# Mutating a nanobody against a Thermococcus PqqD family protein

The surface covered by the nanobody combined an exposed stretch of β-strand, nearby loops bearing tyrosines, and a largely hydrophobic patch between helices. It belonged to a PqqD family protein from Thermococcus, and the binder reached it mainly through CDR2 and CDR3. All structures and outcomes described here were computed, and none was measured in an experiment.

Target sequence: MEESLLFSPFYKPKIKPLHIISYSDYALCYDYSTGRIFTVNKMGELVLKYSNGSLTIKEIANYVKKDIDEEIDIEIITKDILEFIKHLSKLGLLQNDKEACE

Starting nanobody: QVQLQESGGGLVQAGGSLRLSCAASERISSFLMMGWFRQGPGKEREFAAAILIRDGFTYYADSVKGRFTISRDNDKNTVYLQMNSLKPDDTAVYYCAAVKPSDKPTVTSLEEAEYWGQGTQVTVSS

Predicted structure:
Amino acid sequence: MEESLLFSPFYKPKIKPLHIISYSDYALCYDYSTGRIFTVNKMGELVLKYSNGSLTIKEIANYVKKDIDEEIDIEIITKDILEFIKHLSKLGLLQNDKEACE
Amino acid sequence: QVQLQESGGGLVQAGGSLRLSCAASERISSFLMMGWFRQGPGKEREFAAAILIRDGFTYYADSVKGRFTISRDNDKNTVYLQMNSLKPDDTAVYYCAAVKPSDKPTVTSLEEAEYWGQGTQVTVSS
């Protein structure tokens, strides 16, 4: 059982290079390094937009909350984004998920 | 509760063709993605083909490109796999899989699909 405490409050996720094609309901993503194709939903695409290595997960949540123009609890969005980032890490889609908090 | 039912498997000579069907218990427009996996004797389950339901984009494993075609029929709530130029190596149980959209940030991979059929056997004799 591995809970993701890899991501400290200072962790700034950075997505690996992807070719992304946006559609109305989702984005199609191509991983250049493996040749795999996957999709993210519109919320996931928005989170990928901010996963550039410059923002913490909490900062990403704040930007996402602004973009969706809804009254959603920031704690809920933050939790959902953390789970999404952990899933990306499991799929090998992050560049910096092995960095220690030292 | 979503149900997926495969049909159309059977015994076929090498070089022959089969068309598999995957009937869904609800409108396939409710899914984000559907597709096919296969598991040959003594092998791991492997991806074969997928279709993005709303836009109709398709993609295939290298081993089946040019021979297999995935398609959908919204009126019949069915996804098809047309398999041409069949080889003995295509012998496998073929599984239909489907993924629904989510309102949370999600990454969707058909390999991690929530919904699976029970499989249909395809046997290609030499």

Residues are numbered sequentially along each chain, without an antibody numbering scheme. Each variant was made from the baseline, the best design up to that point, and compared with it. All mutations were in the binder.

## 1. E111R

E111 in CDR3 formed a salt bridge with target R36, and arginine reversed its charge. Affinity was expected to stay about the same, so the baseline was kept. R111 found no steady partner, and binder V107 lost its packing on target V40 and H87, while binder D55 gained packing on target Y26. The salt bridge apparently contributed little, as is common for exposed ion pairs.

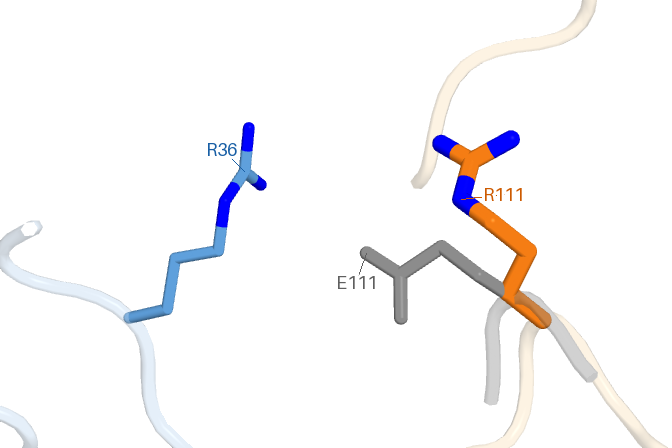
E111R beside target R36, with the old side chain in gray, the new one in orange and target residues in blue. Throughout, dashed lines are the polar contacts of just the one model drawn; a bond that most other predictions lack is treated as absent in the text.

## 2. L52I

L52 in CDR2, which rested against target Y26 and L28, was replaced by its isomer isoleucine. The calculation had no real preference, and leucine stayed. I52 kept the contact with Y26 but not L28, suggesting that this hydrophobic site tolerated some change of shape.

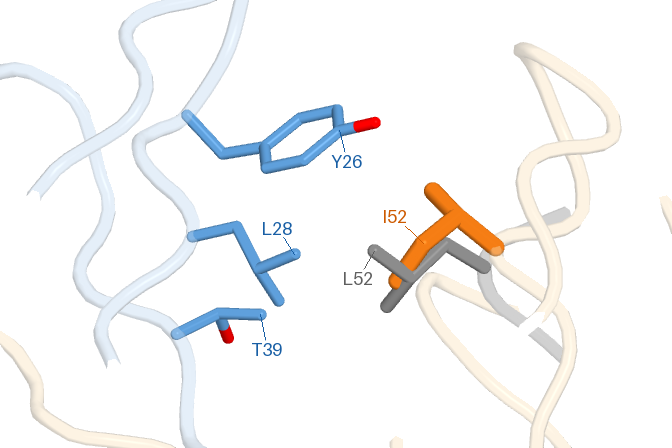
L52I with target Y26, L28 and T39.

## 3. E112H

Histidine replaced E112, a CDR3 residue hydrogen-bonded to target H87. The variant was expected to bind about as well as the baseline and was not adopted. H112 made no lasting contact, and binder V107 no longer packed on target V40 or H87. The hydrogen bond therefore seemed dispensable.

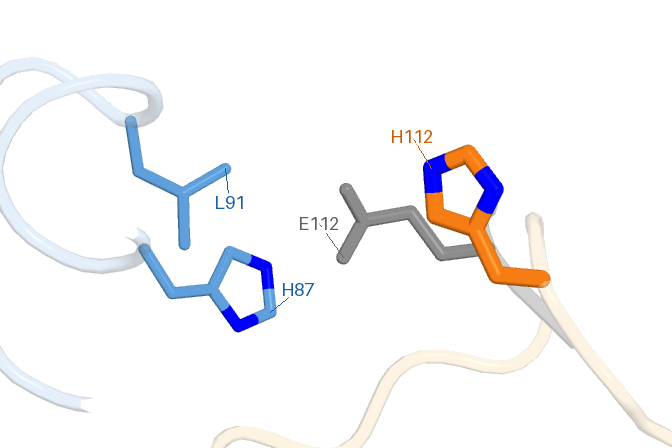
E112H near target H87 and L91.

## 4. F31L

F31 in CDR1 had no steady contact with the target and was changed to the smaller leucine. This mutation was expected to enhance affinity, and it entered the baseline. L31 made no steady contact either, so the contacts did not explain the gain. An indirect effect on the neighboring loops was one possibility.

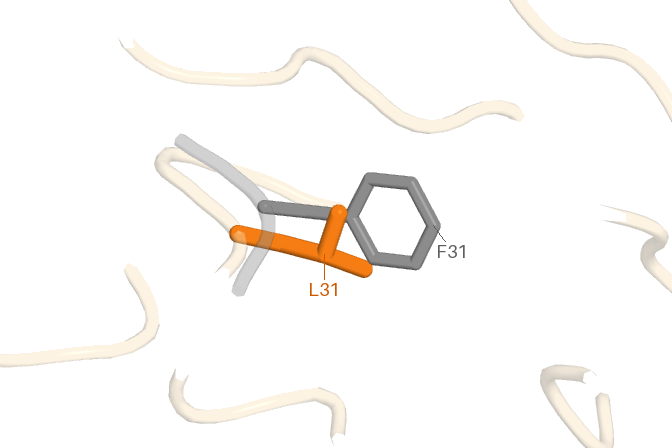
F31L, with no target residue close enough to be drawn.

## 5. F57E and S109G

In the new baseline, F57 of CDR2 packed on target L28, while S109 of CDR3 only grazed target I37 and F38. They became glutamate and glycine. The pair was strongly disfavored by the calculation and was dropped. No reliable binding pose emerged. A carboxylate would suit a leucine surface poorly, and glycine may have loosened CDR3, but the two effects could not be separated.

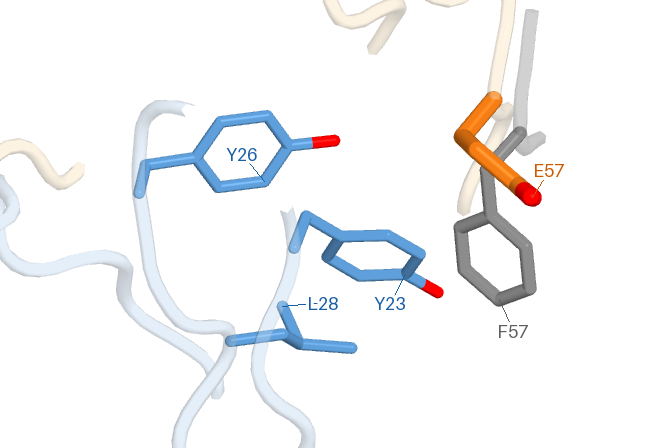
F57E with target Y23, Y26 and L28.

## 6. Y59Q and T108N

Y59 in CDR2 packed on target I37, and T108 in CDR3 made a backbone-to-backbone hydrogen bond with target T39. With glutamine and asparagine in their places, the variant was expected to be a stronger binder, and both mutations were carried forward.

N108 preserved the backbone pairing, added a hydrogen bond to T39 and packed on target T39 and V40. Q59 only brushed I37. Binder L32 lost its packing on target Y26, and binder V107 its packing on target F38 and V40. The asparagine amide plausibly suited the polar strand edge, although neither mutation was tested alone.

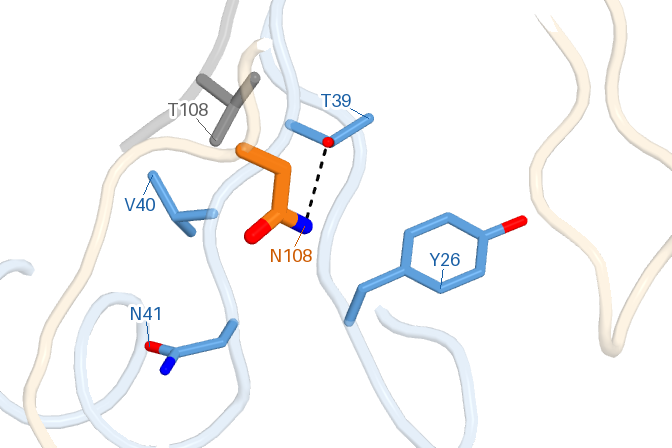
T108N with target Y26, T39, V40 and N41.

## 7. L52I and T106S

Isoleucine was tried again at L52, which now packed only on target Y26. It was paired with serine at T106, a CDR3 residue hydrogen-bonded to target N41 through both backbone and side chain. Together they were expected to reduce affinity, and the baseline stood.

Both positions kept their contacts. Binder N108 even gained a backbone hydrogen bond to target T39, and binder E112 a bond to target H87, so the contacts offered no explanation. Since L52I had been neutral on an earlier baseline, suspicion fell on T106S, whose missing methyl group may have left the loop more flexible.

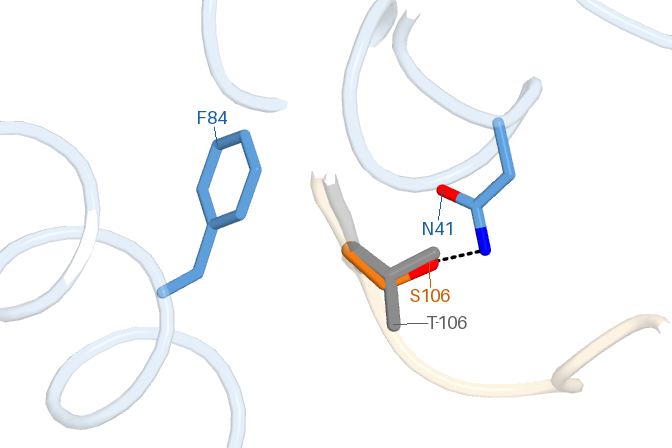
T106S with target N41 and F84.

## 8. V107I

V107 in CDR3 sat against F84, H87 and L91 on a target helix. Isoleucine lengthened it by one carbon. The calculation disfavored this strongly, and valine was retained. The binder could no longer be placed with confidence, suggesting that the site had little room for a longer branched side chain.

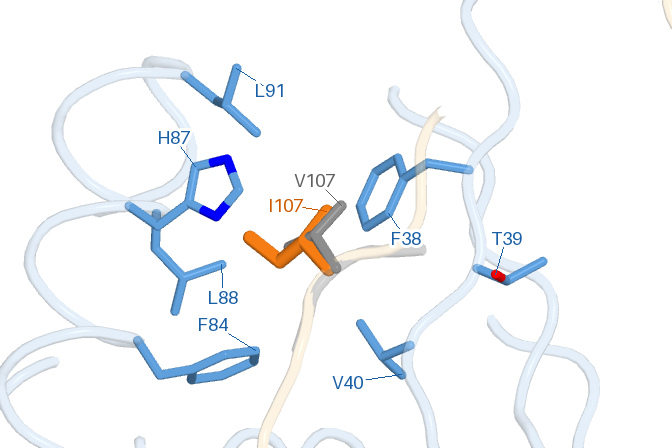
V107I among target F38, V40, F84, H87, L88 and L91.

## 9. P105A and N108Q

P105 in CDR3 nestled against target M43, V47, D80, I81 and F84, while binder N108 bonded to target T39 and packed on T39 and V40. Alanine and glutamine replaced them. The result was expected to be a much weaker binder and was set aside. It yielded no dependable pose. Alanine gave up proline's rigidity and some nonpolar surface, and glutamine may have overshot T39; either could have been responsible.

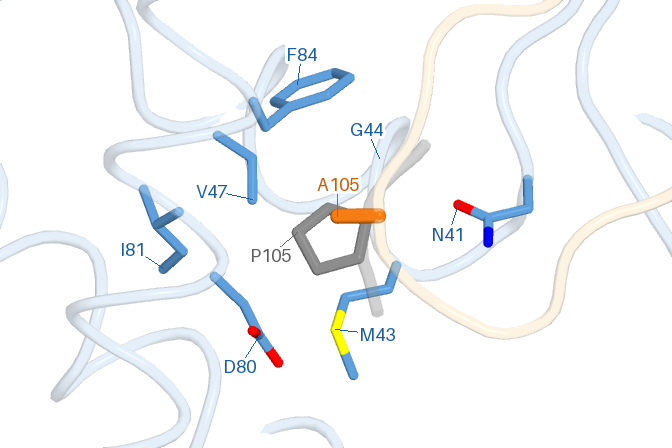
P105A with target M43, V47, D80, I81 and F84.

## 10. V107H

V107, the contact with target F84, H87 and L91, was next changed to histidine. A reduction in affinity was expected, so valine remained. The complex still had a defined pose, in which H107 packed on target F38, H87 and L91 but not F84, and binder E112 bonded to H87.

Histidine is larger than valine yet fared better than isoleucine, so shape probably mattered more than size alone. A flat ring may have found room, while its polar nitrogens matched the hydrophobic patch imperfectly.

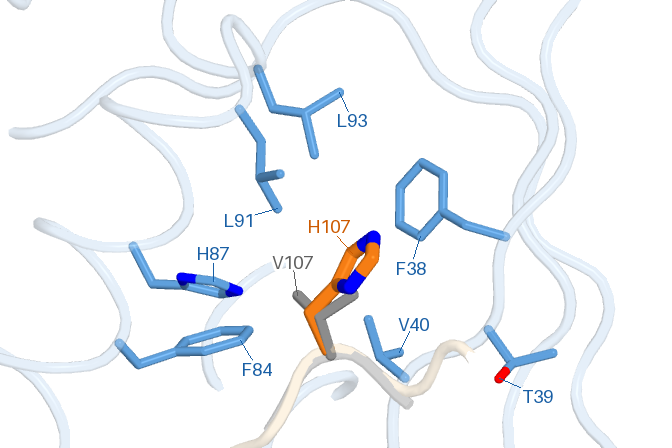
V107H among target F38, V40, F84, H87 and L91.

## 11. F57P

Proline replaced F57, the CDR2 ring lying on target L28. This was expected to reduce affinity greatly and was not kept. P57 packed on target Y23 instead. Binder L32, M33 and Q59 gained packing on target Y26, T39 and I37, respectively, but binder N108 lost a hydrogen bond to T39 and its packing on target V40.

The new contacts evidently did not compensate. Both variants that removed F57 fared badly, consistent with a need for its broad aromatic face, though proline may also have distorted the backbone.

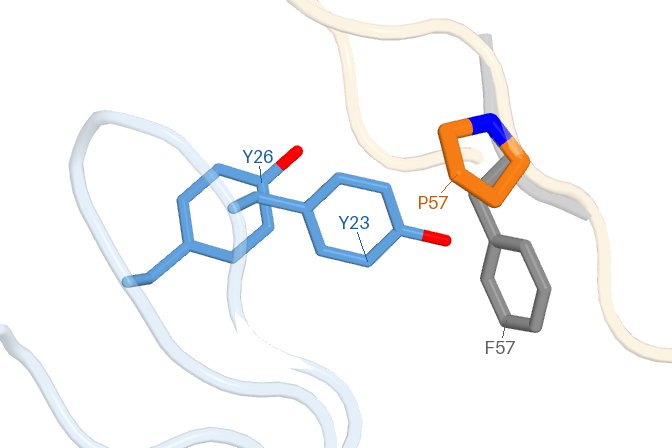
F57P with target Y23 and Y26, the old binder superimposed on the new pose.

## 12. K104R and T106K

K104 in CDR3 packed on target D80 and made a backbone hydrogen bond to target N41, the residue also held by binder T106. They were mutated to arginine and lysine, respectively. The calculation disfavored the combination, leaving the baseline unchanged.

R104 kept its contacts and added a salt bridge to D80, but K106 lost the hydrogen bonds to N41 and merely skimmed the surface. Binder P105 and N108 lost some packing, while binder Q59, V107 and E112 gained contacts. Losing the short hydroxyl side chain at 106 probably outweighed the gains, though the pairing left this uncertain.

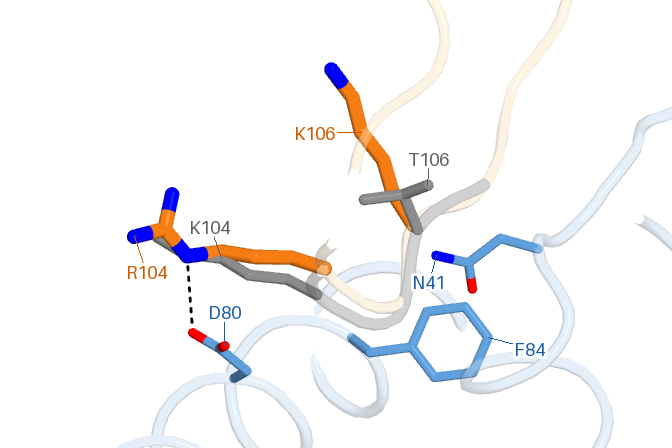
T106K and K104R with target N41, D80 and F84.

## 13. D103F and N108H

D103 in CDR3 lay in light contact with target M43, and binder N108 ran alongside target T39 and V40. Phenylalanine and histidine put rings at both positions. A far weaker binder was expected, and neither mutation was adopted. The modelled complex was too uncertain to interpret. As with N108Q, a larger residue may have crowded the strand pairing, but a second mutation again clouded the inference.

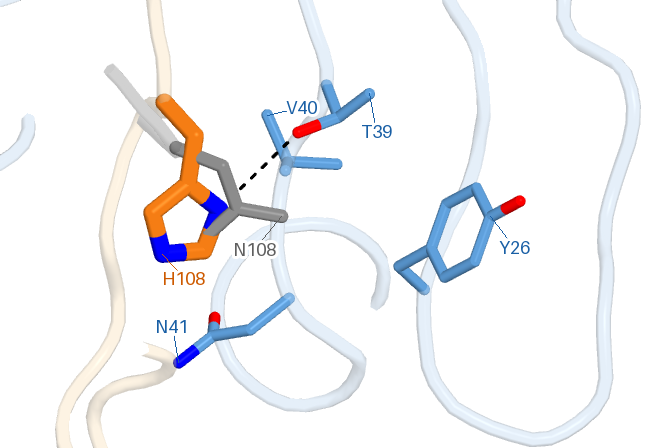
N108H with target Y26, T39, V40 and N41.

## 14. S102Y

S102 in CDR3 hydrogen-bonded to target N41 through its backbone. Tyrosine kept a hydroxyl but placed it on a large ring. The mutation was strongly disfavored by the calculation, and serine stayed. No convincing pose was found, perhaps because the rigid ring disturbed the loop's approach to N41.

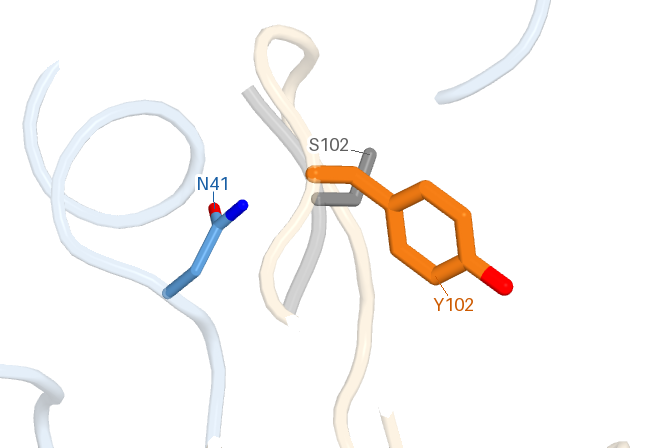
S102Y beside target N41.

## 15. S102P

The same serine, with its backbone bond to target N41, was then replaced by proline. Affinity was expected to fall sharply, and the variant was discarded. Its placement on the target was unresolved. Proline lacks an amide hydrogen and restricts backbone angles, either of which could have upset this part of CDR3.

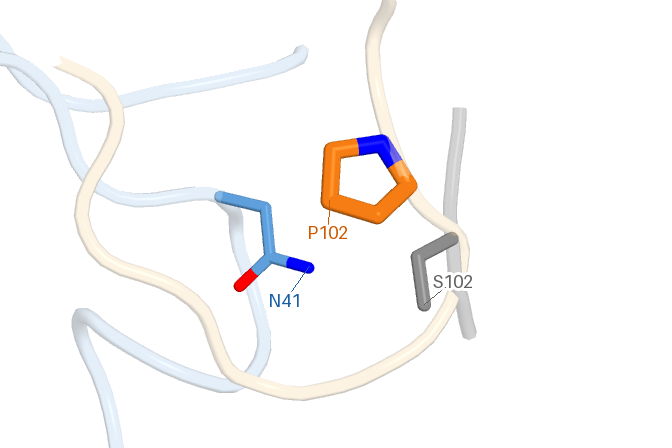
S102P beside target N41.

## 16. S102R and D103Y

Arginine replaced S102, the backbone partner of target N41, and tyrosine replaced D103, at the fringe of target M43. This variant was expected to be a weaker binder, so the baseline was retained. R102 preserved the backbone bond, and Y103 made only glancing contact with N41 and M43. Bulk alone therefore seemed not to explain the loss of the pose with S102Y, since flexible arginine was accommodated. The contacts did not reveal why this pair fell short.

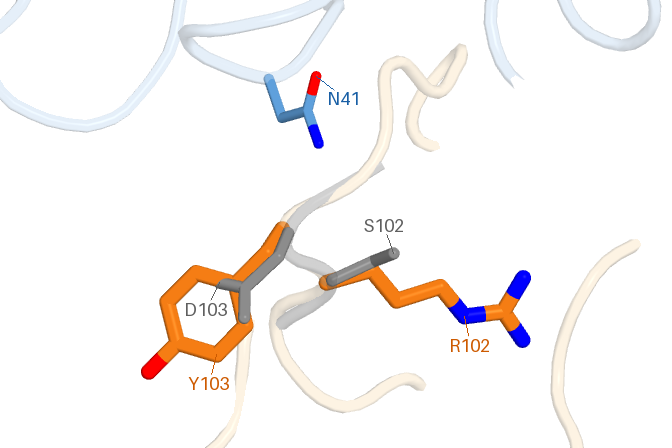
S102R and D103Y near target N41.

## 17. D103G and V107S

D103, marginally in contact with target M43, became glycine, and V107, packed on target F84, H87 and L91, became serine. The calculation strongly disfavored the pair, and both were dropped. No trustworthy pose remained. Serine probably left the hydrophobic site underfilled, in keeping with the other losses at 107, although added flexibility from glycine could have contributed.

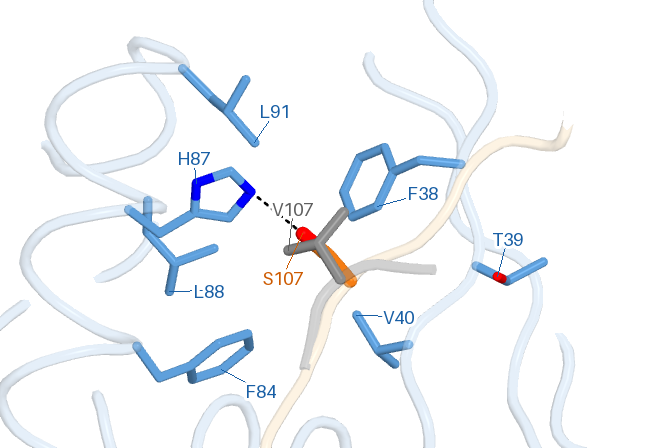
V107S among target F38, V40, F84, H87, L88 and L91.

## 18. R54S

R54 in CDR2 packed on target D25 and formed a salt bridge with it. Serine shortened the side chain and removed its charge. The mutation was expected to enhance affinity and joined the baseline. S54 still packed on D25, without the salt bridge. Immobilizing and partly desolvating a long arginine may have cost more than the ion pair returned.

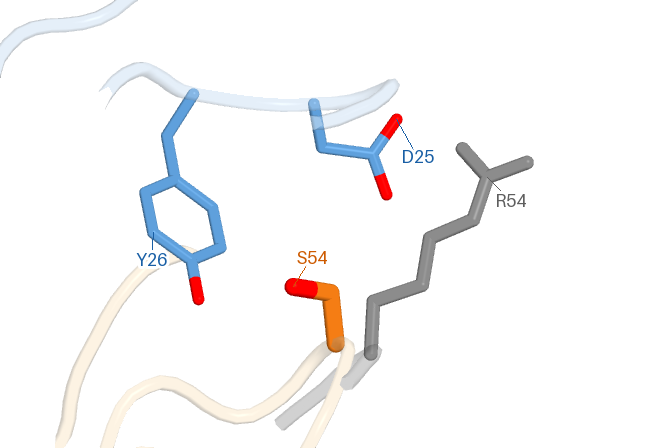
R54S with target D25 and Y26.

## 19. L52V and D55V

L52 and D55 in CDR2 both packed on target Y26, and D55 also hydrogen-bonded to it. Each became valine. The calculation favored this variant, which became the baseline.

V52 packed on target Y26 and L28, and V55 on target Y23. Binder L32, M33 and framework residue F47 gained packing on target Y26, I37 and R36, respectively. Meanwhile binder P105 lost target V47 and I81, and binder T106 lost its backbone pairing with target N41. Compact nonpolar residues may have let the binder settle closer to the tyrosines and the strand, but the credit could not be divided between them.

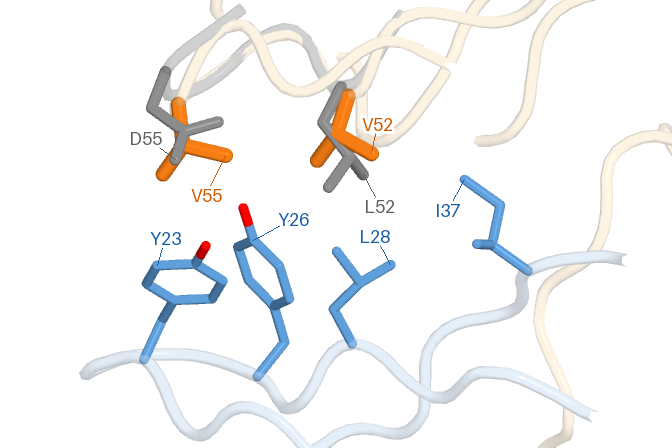
L52V and D55V with target Y23, Y26, L28 and I37, the old binder superimposed on the new pose.

## The resulting design

The best design carried F31L, L52V, R54S, D55V, Y59Q and T108N. It was expected to be a much stronger binder than the starting nanobody, and its interface was predicted with confidence. In that model, binder S54 hydrogen-bonded to target Y26, and binder Q59 to target R36 and the backbone of G35 and I37.

Final sequence: QVQLQESGGGLVQAGGSLRLSCAASERISSLLMMGWFRQGPGKEREFAAAIVISVGFTQYADSVKGRFTISRDNDKNTVYLQMNSLKPDDTAVYYCAAVKPSDKPTVNSLEEAEYWGQGTQVTVSS

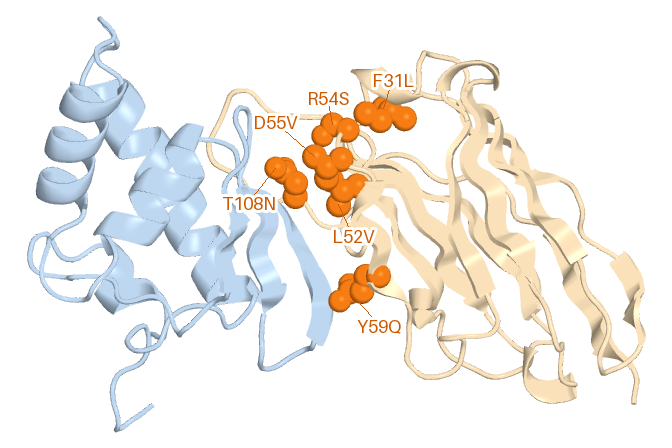
The whole final complex, with the target in pale blue, the binder in pale orange and side chains that differ from the start as orange spheres.

## What this target wants from a binder

The predictions favored a closely fitted CDR3. Valine at 107 suited the patch of target F38, F84, H87 and L91 better than isoleucine or histidine. Proline at 105 covered target M43, D80 and F84, and asparagine at 108 followed the strand at target T39. Around target N41, the preferred loop kept serine at 102, lysine at 104 and threonine at 106. The evidence for 104, 105, 106 and 108 came only from paired mutations.

In CDR2, the calculations favored small, uncharged residues at 52, 54 and 55 against target Y23, Y26 and L28, with phenylalanine at 57 over target L28 and I37. Glutamine at 59 and, away from the interface, leucine at 31 completed the preferred set.

The predictions argued against proline at 57 or 102, tyrosine at 102, polar or longer residues at 107 and, more tentatively, larger residues at 108. They gave little reason to pursue exposed salt bridges: the one to target R36 was dispensable, and the design improved when the one to target D25 was removed.